A nanobody against an archaeal metal-binding protein

The starting design is a 118-residue nanobody, and its target is a metal-binding protein from Archaea, possibly just one domain of it. Every structure and binding change here comes from a computer model judging predicted interfaces, and none is measured.

Target sequence: MKKQELIHLHGLLSEVRDRFERQTDSPLDFSNYTNQTTRPTSIHHSKNDHREAVLTLANGLTTEMEDTESETVVPHAD

Starting nanobody: QVQLQESGGGLVQAGGSLRLSCAASGTISIFNLMGWYRQAPGKERELVAGILSNGLTGYADSVKSRFTISRDNAKNTVYLQMNSLKPEDTAVYYCAAFYFGREISFYWGQGTQVTVSS

Residues are numbered sequentially along each chain, with no antibody numbering scheme. The nanobody lies against a largely helical surface. In its framework, Tyr37, Arg45 and Trp108 surround the target's Glu5, and Leu47 meets target His8 and Leu12. CDR2 reaches target Val16, Arg19, Phe20, Leu61 and Met65, while CDR3 covers target Met1, Leu9, Val54, Leu55 and Ala58. Each trial changes the incumbent, the best design so far, and is compared with it.

Which way does predicted affinity move with G58D and F98L? Sharply downward, so the starting design stays. The binder's Gly58 lies just within reach of target Leu12, Val16 and Arg19, and its Phe98 rests on target Met1 and Leu9. The variant has no reliable pose to inspect. Aspartate may crowd a tight, partly oily spot, or leucine may cover too little, but the two effects cannot be separated.

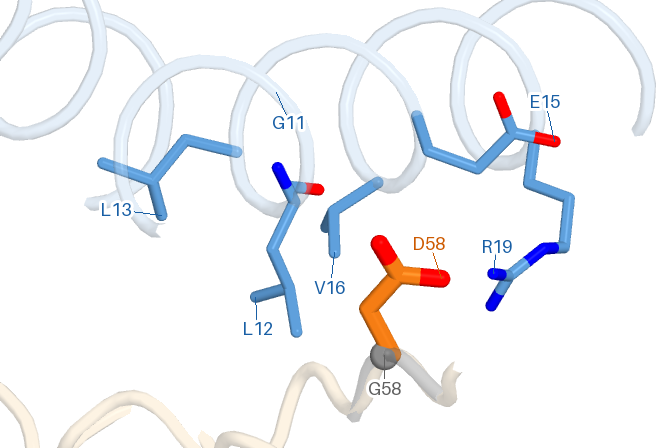
G58D laid onto the earlier pose near target Leu12, Val16 and Arg19, with the old side chain gray, the new one orange and target residues blue. Each close-up shows one of several predicted models, with close polar atoms joined by dashes; the text goes by what most predictions agree on, which may be fewer bonds.

Do F98W and Y99W, both in CDR3, cost us anything in binding? No, predicted binding holds about level, and the incumbent stays. The binder's Trp98 keeps target Leu9 but gives up Met1, while position 99 makes no lasting contact with either side chain. There seems to be room for a larger ring at 98, with no evident reward.

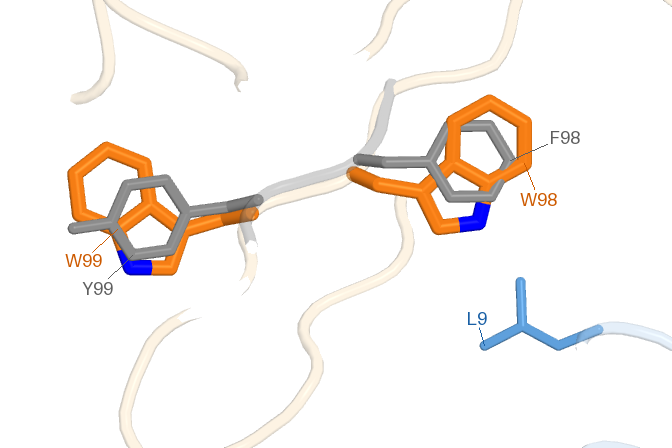
F98W and Y99W near target Leu9, with the old binder laid onto the new pose.

Can you tell whether F106H damages the interface? It is predicted to benefit binding greatly, and this variant becomes the incumbent. The binder's His106 touches target Met1 just as phenylalanine did, and framework Leu47 gains a contact with target Leu9. A smaller, more polar ring may let the nanobody settle better by the target's N terminus, though the contacts hardly explain so large a gain.

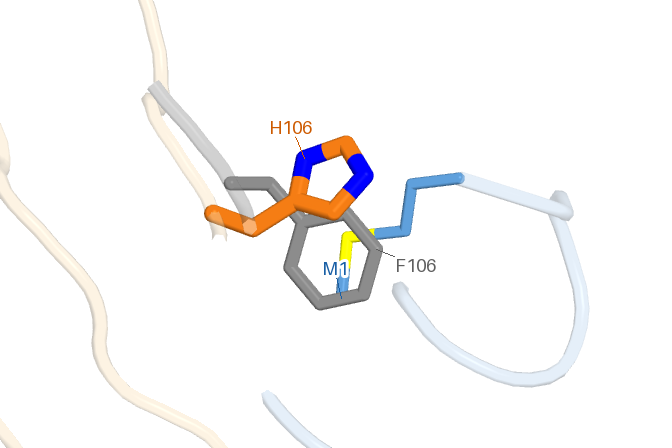
F106H beside target Met1.

Where do F100V and I104F take the affinity? Nowhere much in the model, so neither is kept. In CDR3, Phe100 touches target Leu9, Val54, Leu55 and Ala58, and valine keeps only the last two. Phe104 holds Ile104's contacts with target Arg51 and Val54, trading Leu55 for Met1 and Leu9. The binder's Leu33 also reaches target Leu13, its Trp108 reaches Met1, and its Gly101 backbone hydrogen-bonds to Asn59. Gains and losses appear to cancel.

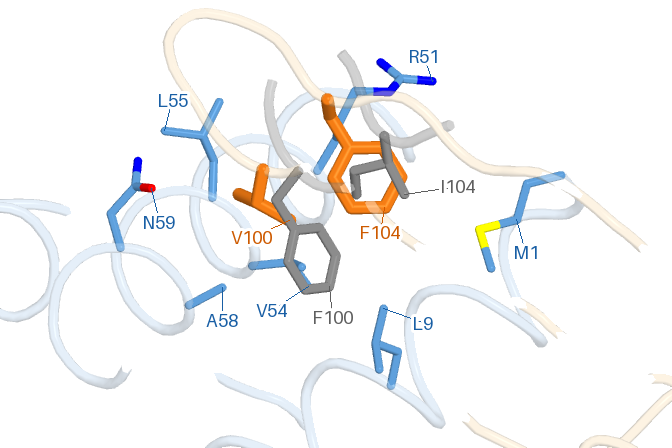
F100V and I104F among target Met1, Leu9, Arg51, Val54, Leu55, Ala58 and Asn59.

Is there a price for I104F alone? No, computed binding is about the same, and the incumbent stands. The new ring meets target Arg51 and Val54 but misses Leu55. The binder's Trp108 gains target Met1 while its Phe100 loses Leu9, suggesting that the two phenylalanines compete for space.

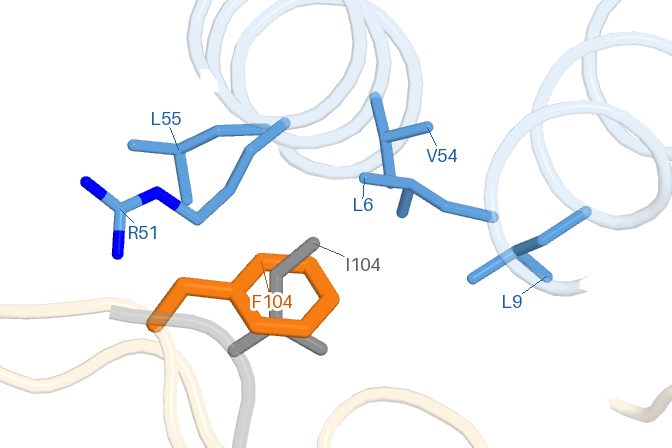
I104F near target Leu6, Leu9, Arg51, Val54 and Leu55.

Would N54M with H106R harm the interface? Yes, predicted binding suffers badly, and both are dropped. In CDR2, Asn54 hydrogen-bonds to the backbone of target Leu61 and leans on Met65, and a methionine side chain cannot supply that bond. Arginine, meanwhile, puts a long, charged side chain where the binder's His106 meets target Met1. The model finds no convincing pose, and either change could be responsible.

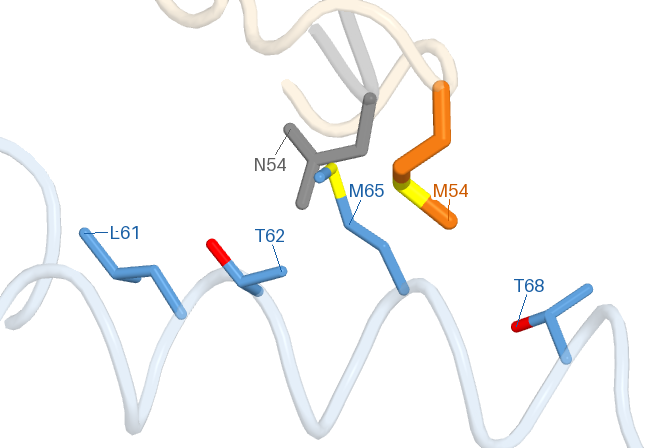
N54M near target Leu61, Thr62, Met65 and Thr68.

In which direction does F100L move the affinity? The prediction stays about where it is, as does the incumbent. The binder's Leu100 keeps target Val54 and Ala58 but lets go of Leu9 and Leu55. This hydrophobic patch apparently does not require an aromatic ring at 100.

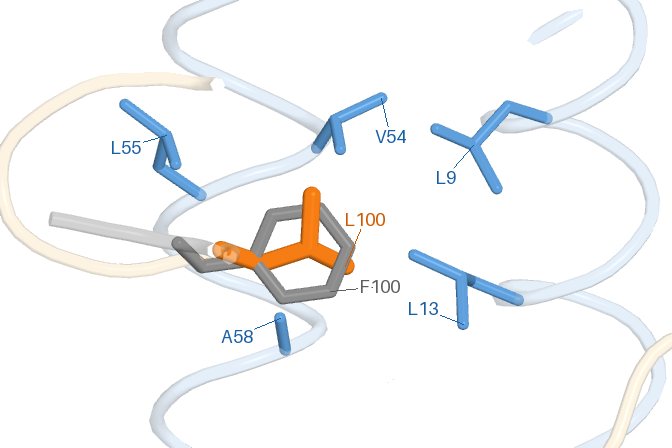
F100L near target Leu9, Leu13, Val54, Leu55 and Ala58.

Do we lose binding with S53K and T57V in CDR2? No, it is expected to hold, and the incumbent remains. The binder's Ser53 only grazes target Thr62, whereas the longer lysine lies against Met65. Position 57 hydrogen-bonds to target Arg19 through its own backbone, which explains how valine keeps the bond without threonine's hydroxyl.

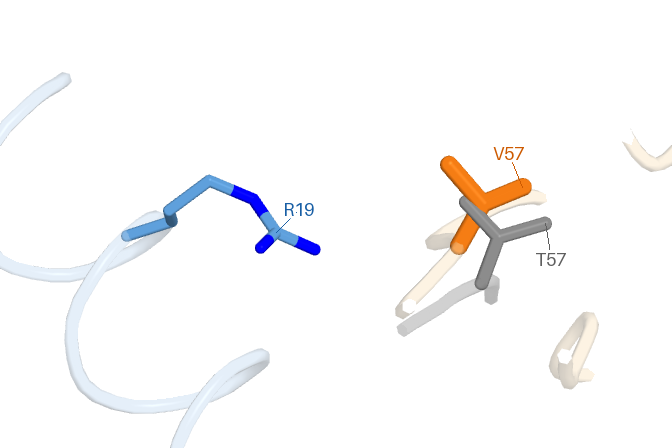
T57V beside target Arg19.

Is the interface damaged by L52M and F100I? Yes, modelled binding suffers, and the pair is discarded. The binder's Met52 touches target Leu61 as leucine did, but its Ile100 keeps only Leu55 and Ala58, losing Leu9 and Val54. The backbone bond from binder Thr57 to target Arg19 also disappears. Thinner coverage and a disturbed CDR2 could both contribute, so even swaps among oily side chains can carry a cost.

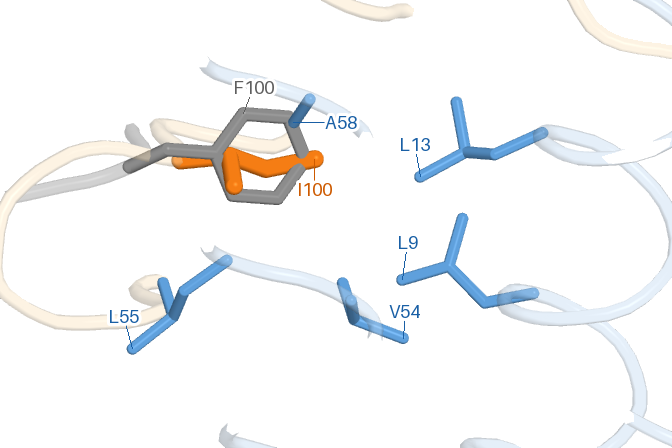
F100I near target Leu9, Leu13, Val54, Leu55 and Ala58.

What happens to affinity with S53G and F98Y? It is predicted to fall steeply, leaving the incumbent in place. The binder's Gly53 loses serine's light touch on target Thr62. Its Tyr98 still meets target Met1 and Leu9, and its Ile104 gains Met1. The framework's hold on target Glu5 loosens, however: Tyr37 loses both its close contact and its hydrogen bond to that residue's backbone, and Arg45 no longer nestles against it. The added hydroxyl may displace the framework, although a more flexible CDR2 could also matter.

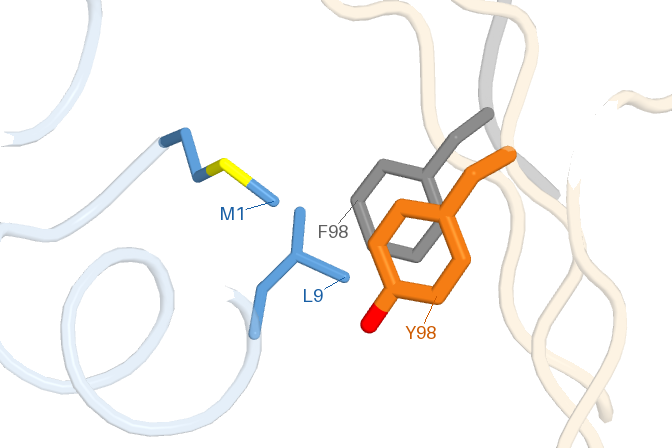
F98Y beside target Met1 and Leu9.

Does F98Y cost anything when paired with Y59H? Yes, a great deal of predicted binding is lost, and neither is kept. The binder's Tyr59 only brushes target Leu12, and the variant yields no dependable pose. Both trials with Tyr98 fare badly while the bulkier Trp98 is tolerated, which points to the hydroxyl more than to size. Tyrosine is not tested alone, so this remains an inference.

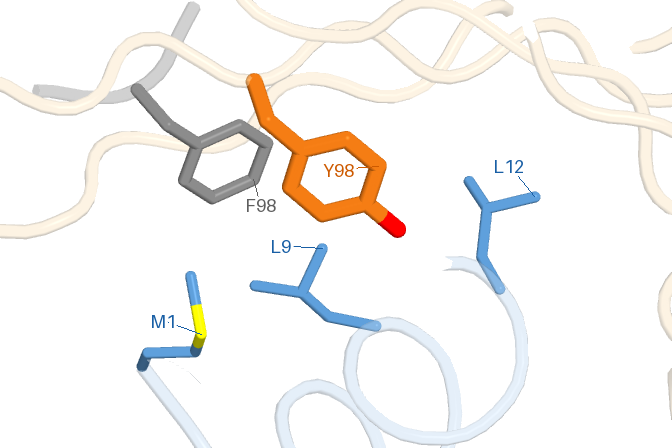
F98Y near target Met1, Leu9 and Leu12.

Can you say whether F100L and I104F together hurt the interface? They likely benefit binding, by the model's account, and both enter the incumbent. The binder's Leu100 covers target Val54, Leu55 and Ala58. Its Phe104 retains Arg51, Val54 and Leu55 and spreads to Met1, Leu6 and Leu9. Binder Gly101 adds a backbone hydrogen bond to target Asn59, and Trp108 reaches Met1. Each change alone is neutral, so the gain belongs to the pair. Leucine plausibly makes room for the ring while covering more than valine does.

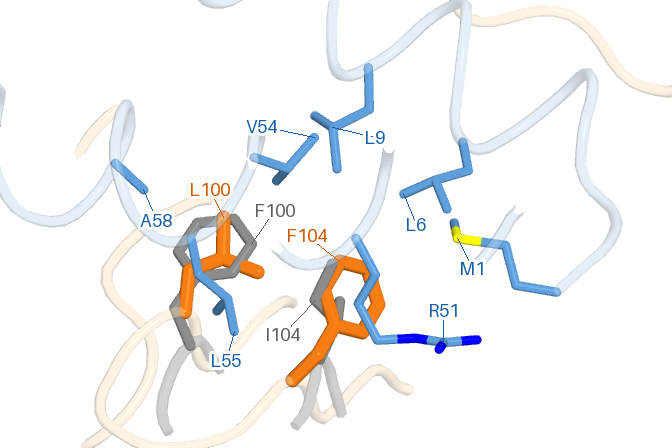
F100L and I104F among target Met1, Leu6, Leu9, Arg51, Val54, Leu55 and Ala58.

Which way does H106M send the affinity? Far downward in the prediction, so histidine stays. The binder's Met106 leaves target Met1 for His8 and Leu9, and the whole pose shifts. Binder Leu47 and Phe98 pick up target Glu15 and Leu12 respectively, but Leu33 loses Leu9 and Tyr37 loses its hold on Glu5, hydrogen bond included. Since phenylalanine also trails histidine, this site seems to prefer a compact polar ring to an oily side chain.

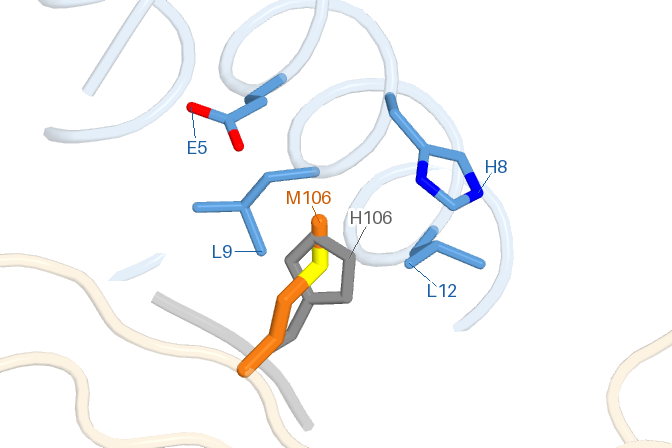
H106M near target Glu5, His8, Leu9 and Leu12, with the old binder laid onto the new pose.

Do G50I and L52I in CDR2 give away any binding? No, they gain predicted binding, and both are carried forward. The binder's Gly50 scarcely reaches target Leu12, whereas isoleucine sits against Leu12 and Leu13. Position 52 trades target Leu61 for Leu13, which the binder's Leu33 now also touches. The branched side chains appear to fill a gap over the helix's leucines, though neither change can be credited alone.

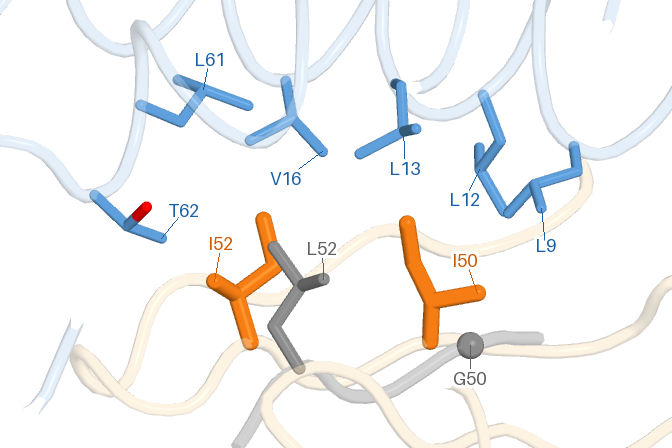
G50I and L52I near target Leu9, Leu12, Leu13, Val16, Leu61 and Thr62.

Would L100R damage the interface? Yes, binding is expected to suffer, and leucine is retained. The binder's Arg100 abandons target Val54, Leu55 and Ala58 to lie against Glu66 and form a salt bridge with it. Charged groups pay to shed their water, and this pairing probably cannot make up for the hydrophobic contact lost.

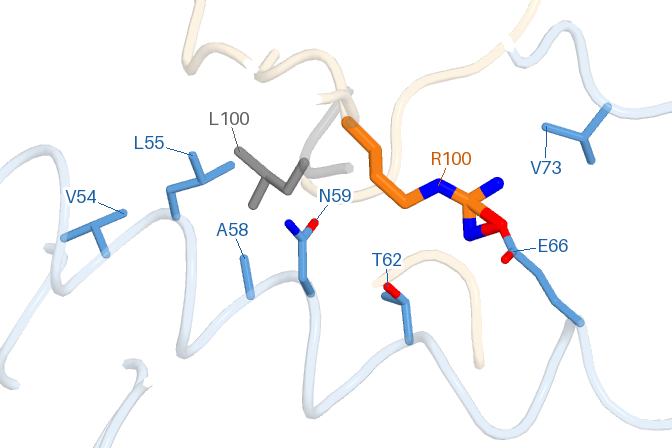
L100R near target Val54, Leu55, Ala58 and Glu66.

How does affinity respond to I30S and Y99R? It stays put in the model, and the incumbent is unchanged. In CDR1, Ile30 just skims target Thr72, and serine makes no stable contact. The binder's position 99 stays clear of the target as either tyrosine or arginine. Both sites seem too peripheral for their chemistry to matter much.

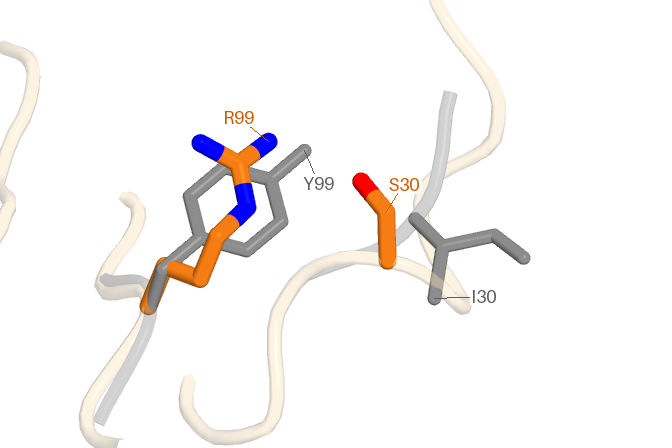
I30S and Y99R, with the old binder laid onto the new pose and no target residue close enough to draw.

Do L33S and T57S cost us binding? Yes, predicted binding drops, and neither is adopted. In CDR1, Leu33 rests on target Leu9 and Leu13. Serine holds neither, and the binder's Ile50 loses Leu13 too. Binder Ser57 keeps the backbone bond to target Arg19, so the gap left at 33 is the likelier cause, though it is not isolated.

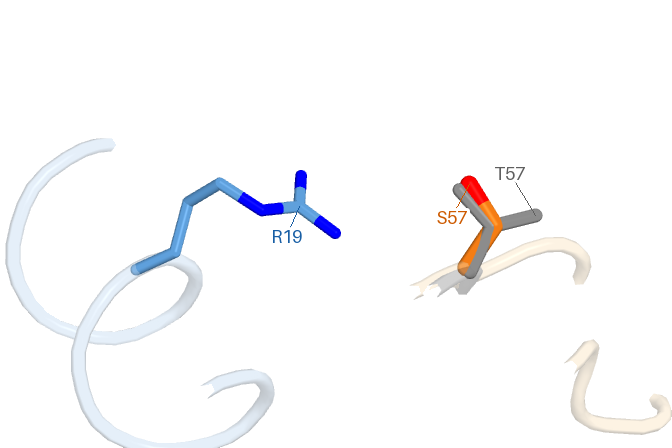
T57S beside target Arg19.

The best design overall carries G50I, L52I, F100L, I104F and F106H. It is predicted to bind far better than the starting design, and the model is confident of its interface.

Final nanobody: QVQLQESGGGLVQAGGSLRLSCAASGTISIFNLMGWYRQAPGKERELVAIIISNGLTGYADSVKSRFTISRDNAKNTVYLQMNSLKPEDTAVYYCAAFYLGREFSHYWGQGTQVTVSS

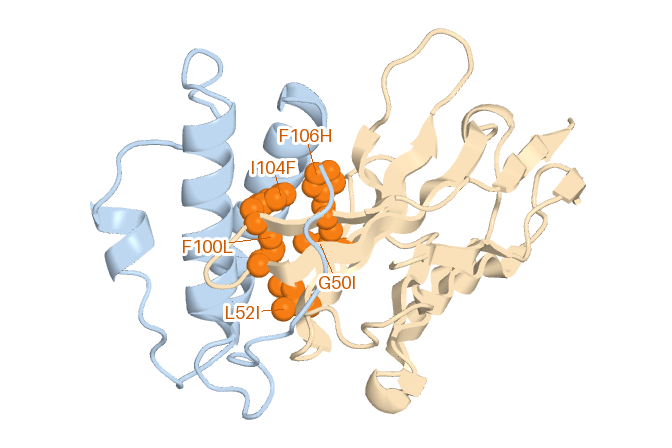
The final complex, with the target pale blue, the binder pale orange and the side chains that differ from the start shown as orange spheres.

The predictions favor close hydrophobic coverage of this target's helices. Target Leu9, Leu12 and Leu13 suit aliphatic side chains at binder positions 33, 47, 50 and 52. The patch around target Val54, Leu55 and Ala58 suits Leu100 and Phe104 as a pair, with the ring reaching across to Met1, Leu6 and Leu9. Beside target Met1, the model prefers histidine at binder 106 and accepts phenylalanine at 98. The favored design also keeps its polar anchors: binder Tyr37 and Arg45 on target Glu5, Asn54 on the backbone of Leu61, and the backbones of Thr57 and Gly101 on Arg19 and Asn59. Binder positions 30 and 99 appear permissive.

The predictions argue against methionine at binder 106, arginine at 100, and anything that loosens the hold on target Glu5. With less certainty, because these changes come with partners, they also disfavor tyrosine at 98 and a small polar side chain at 33.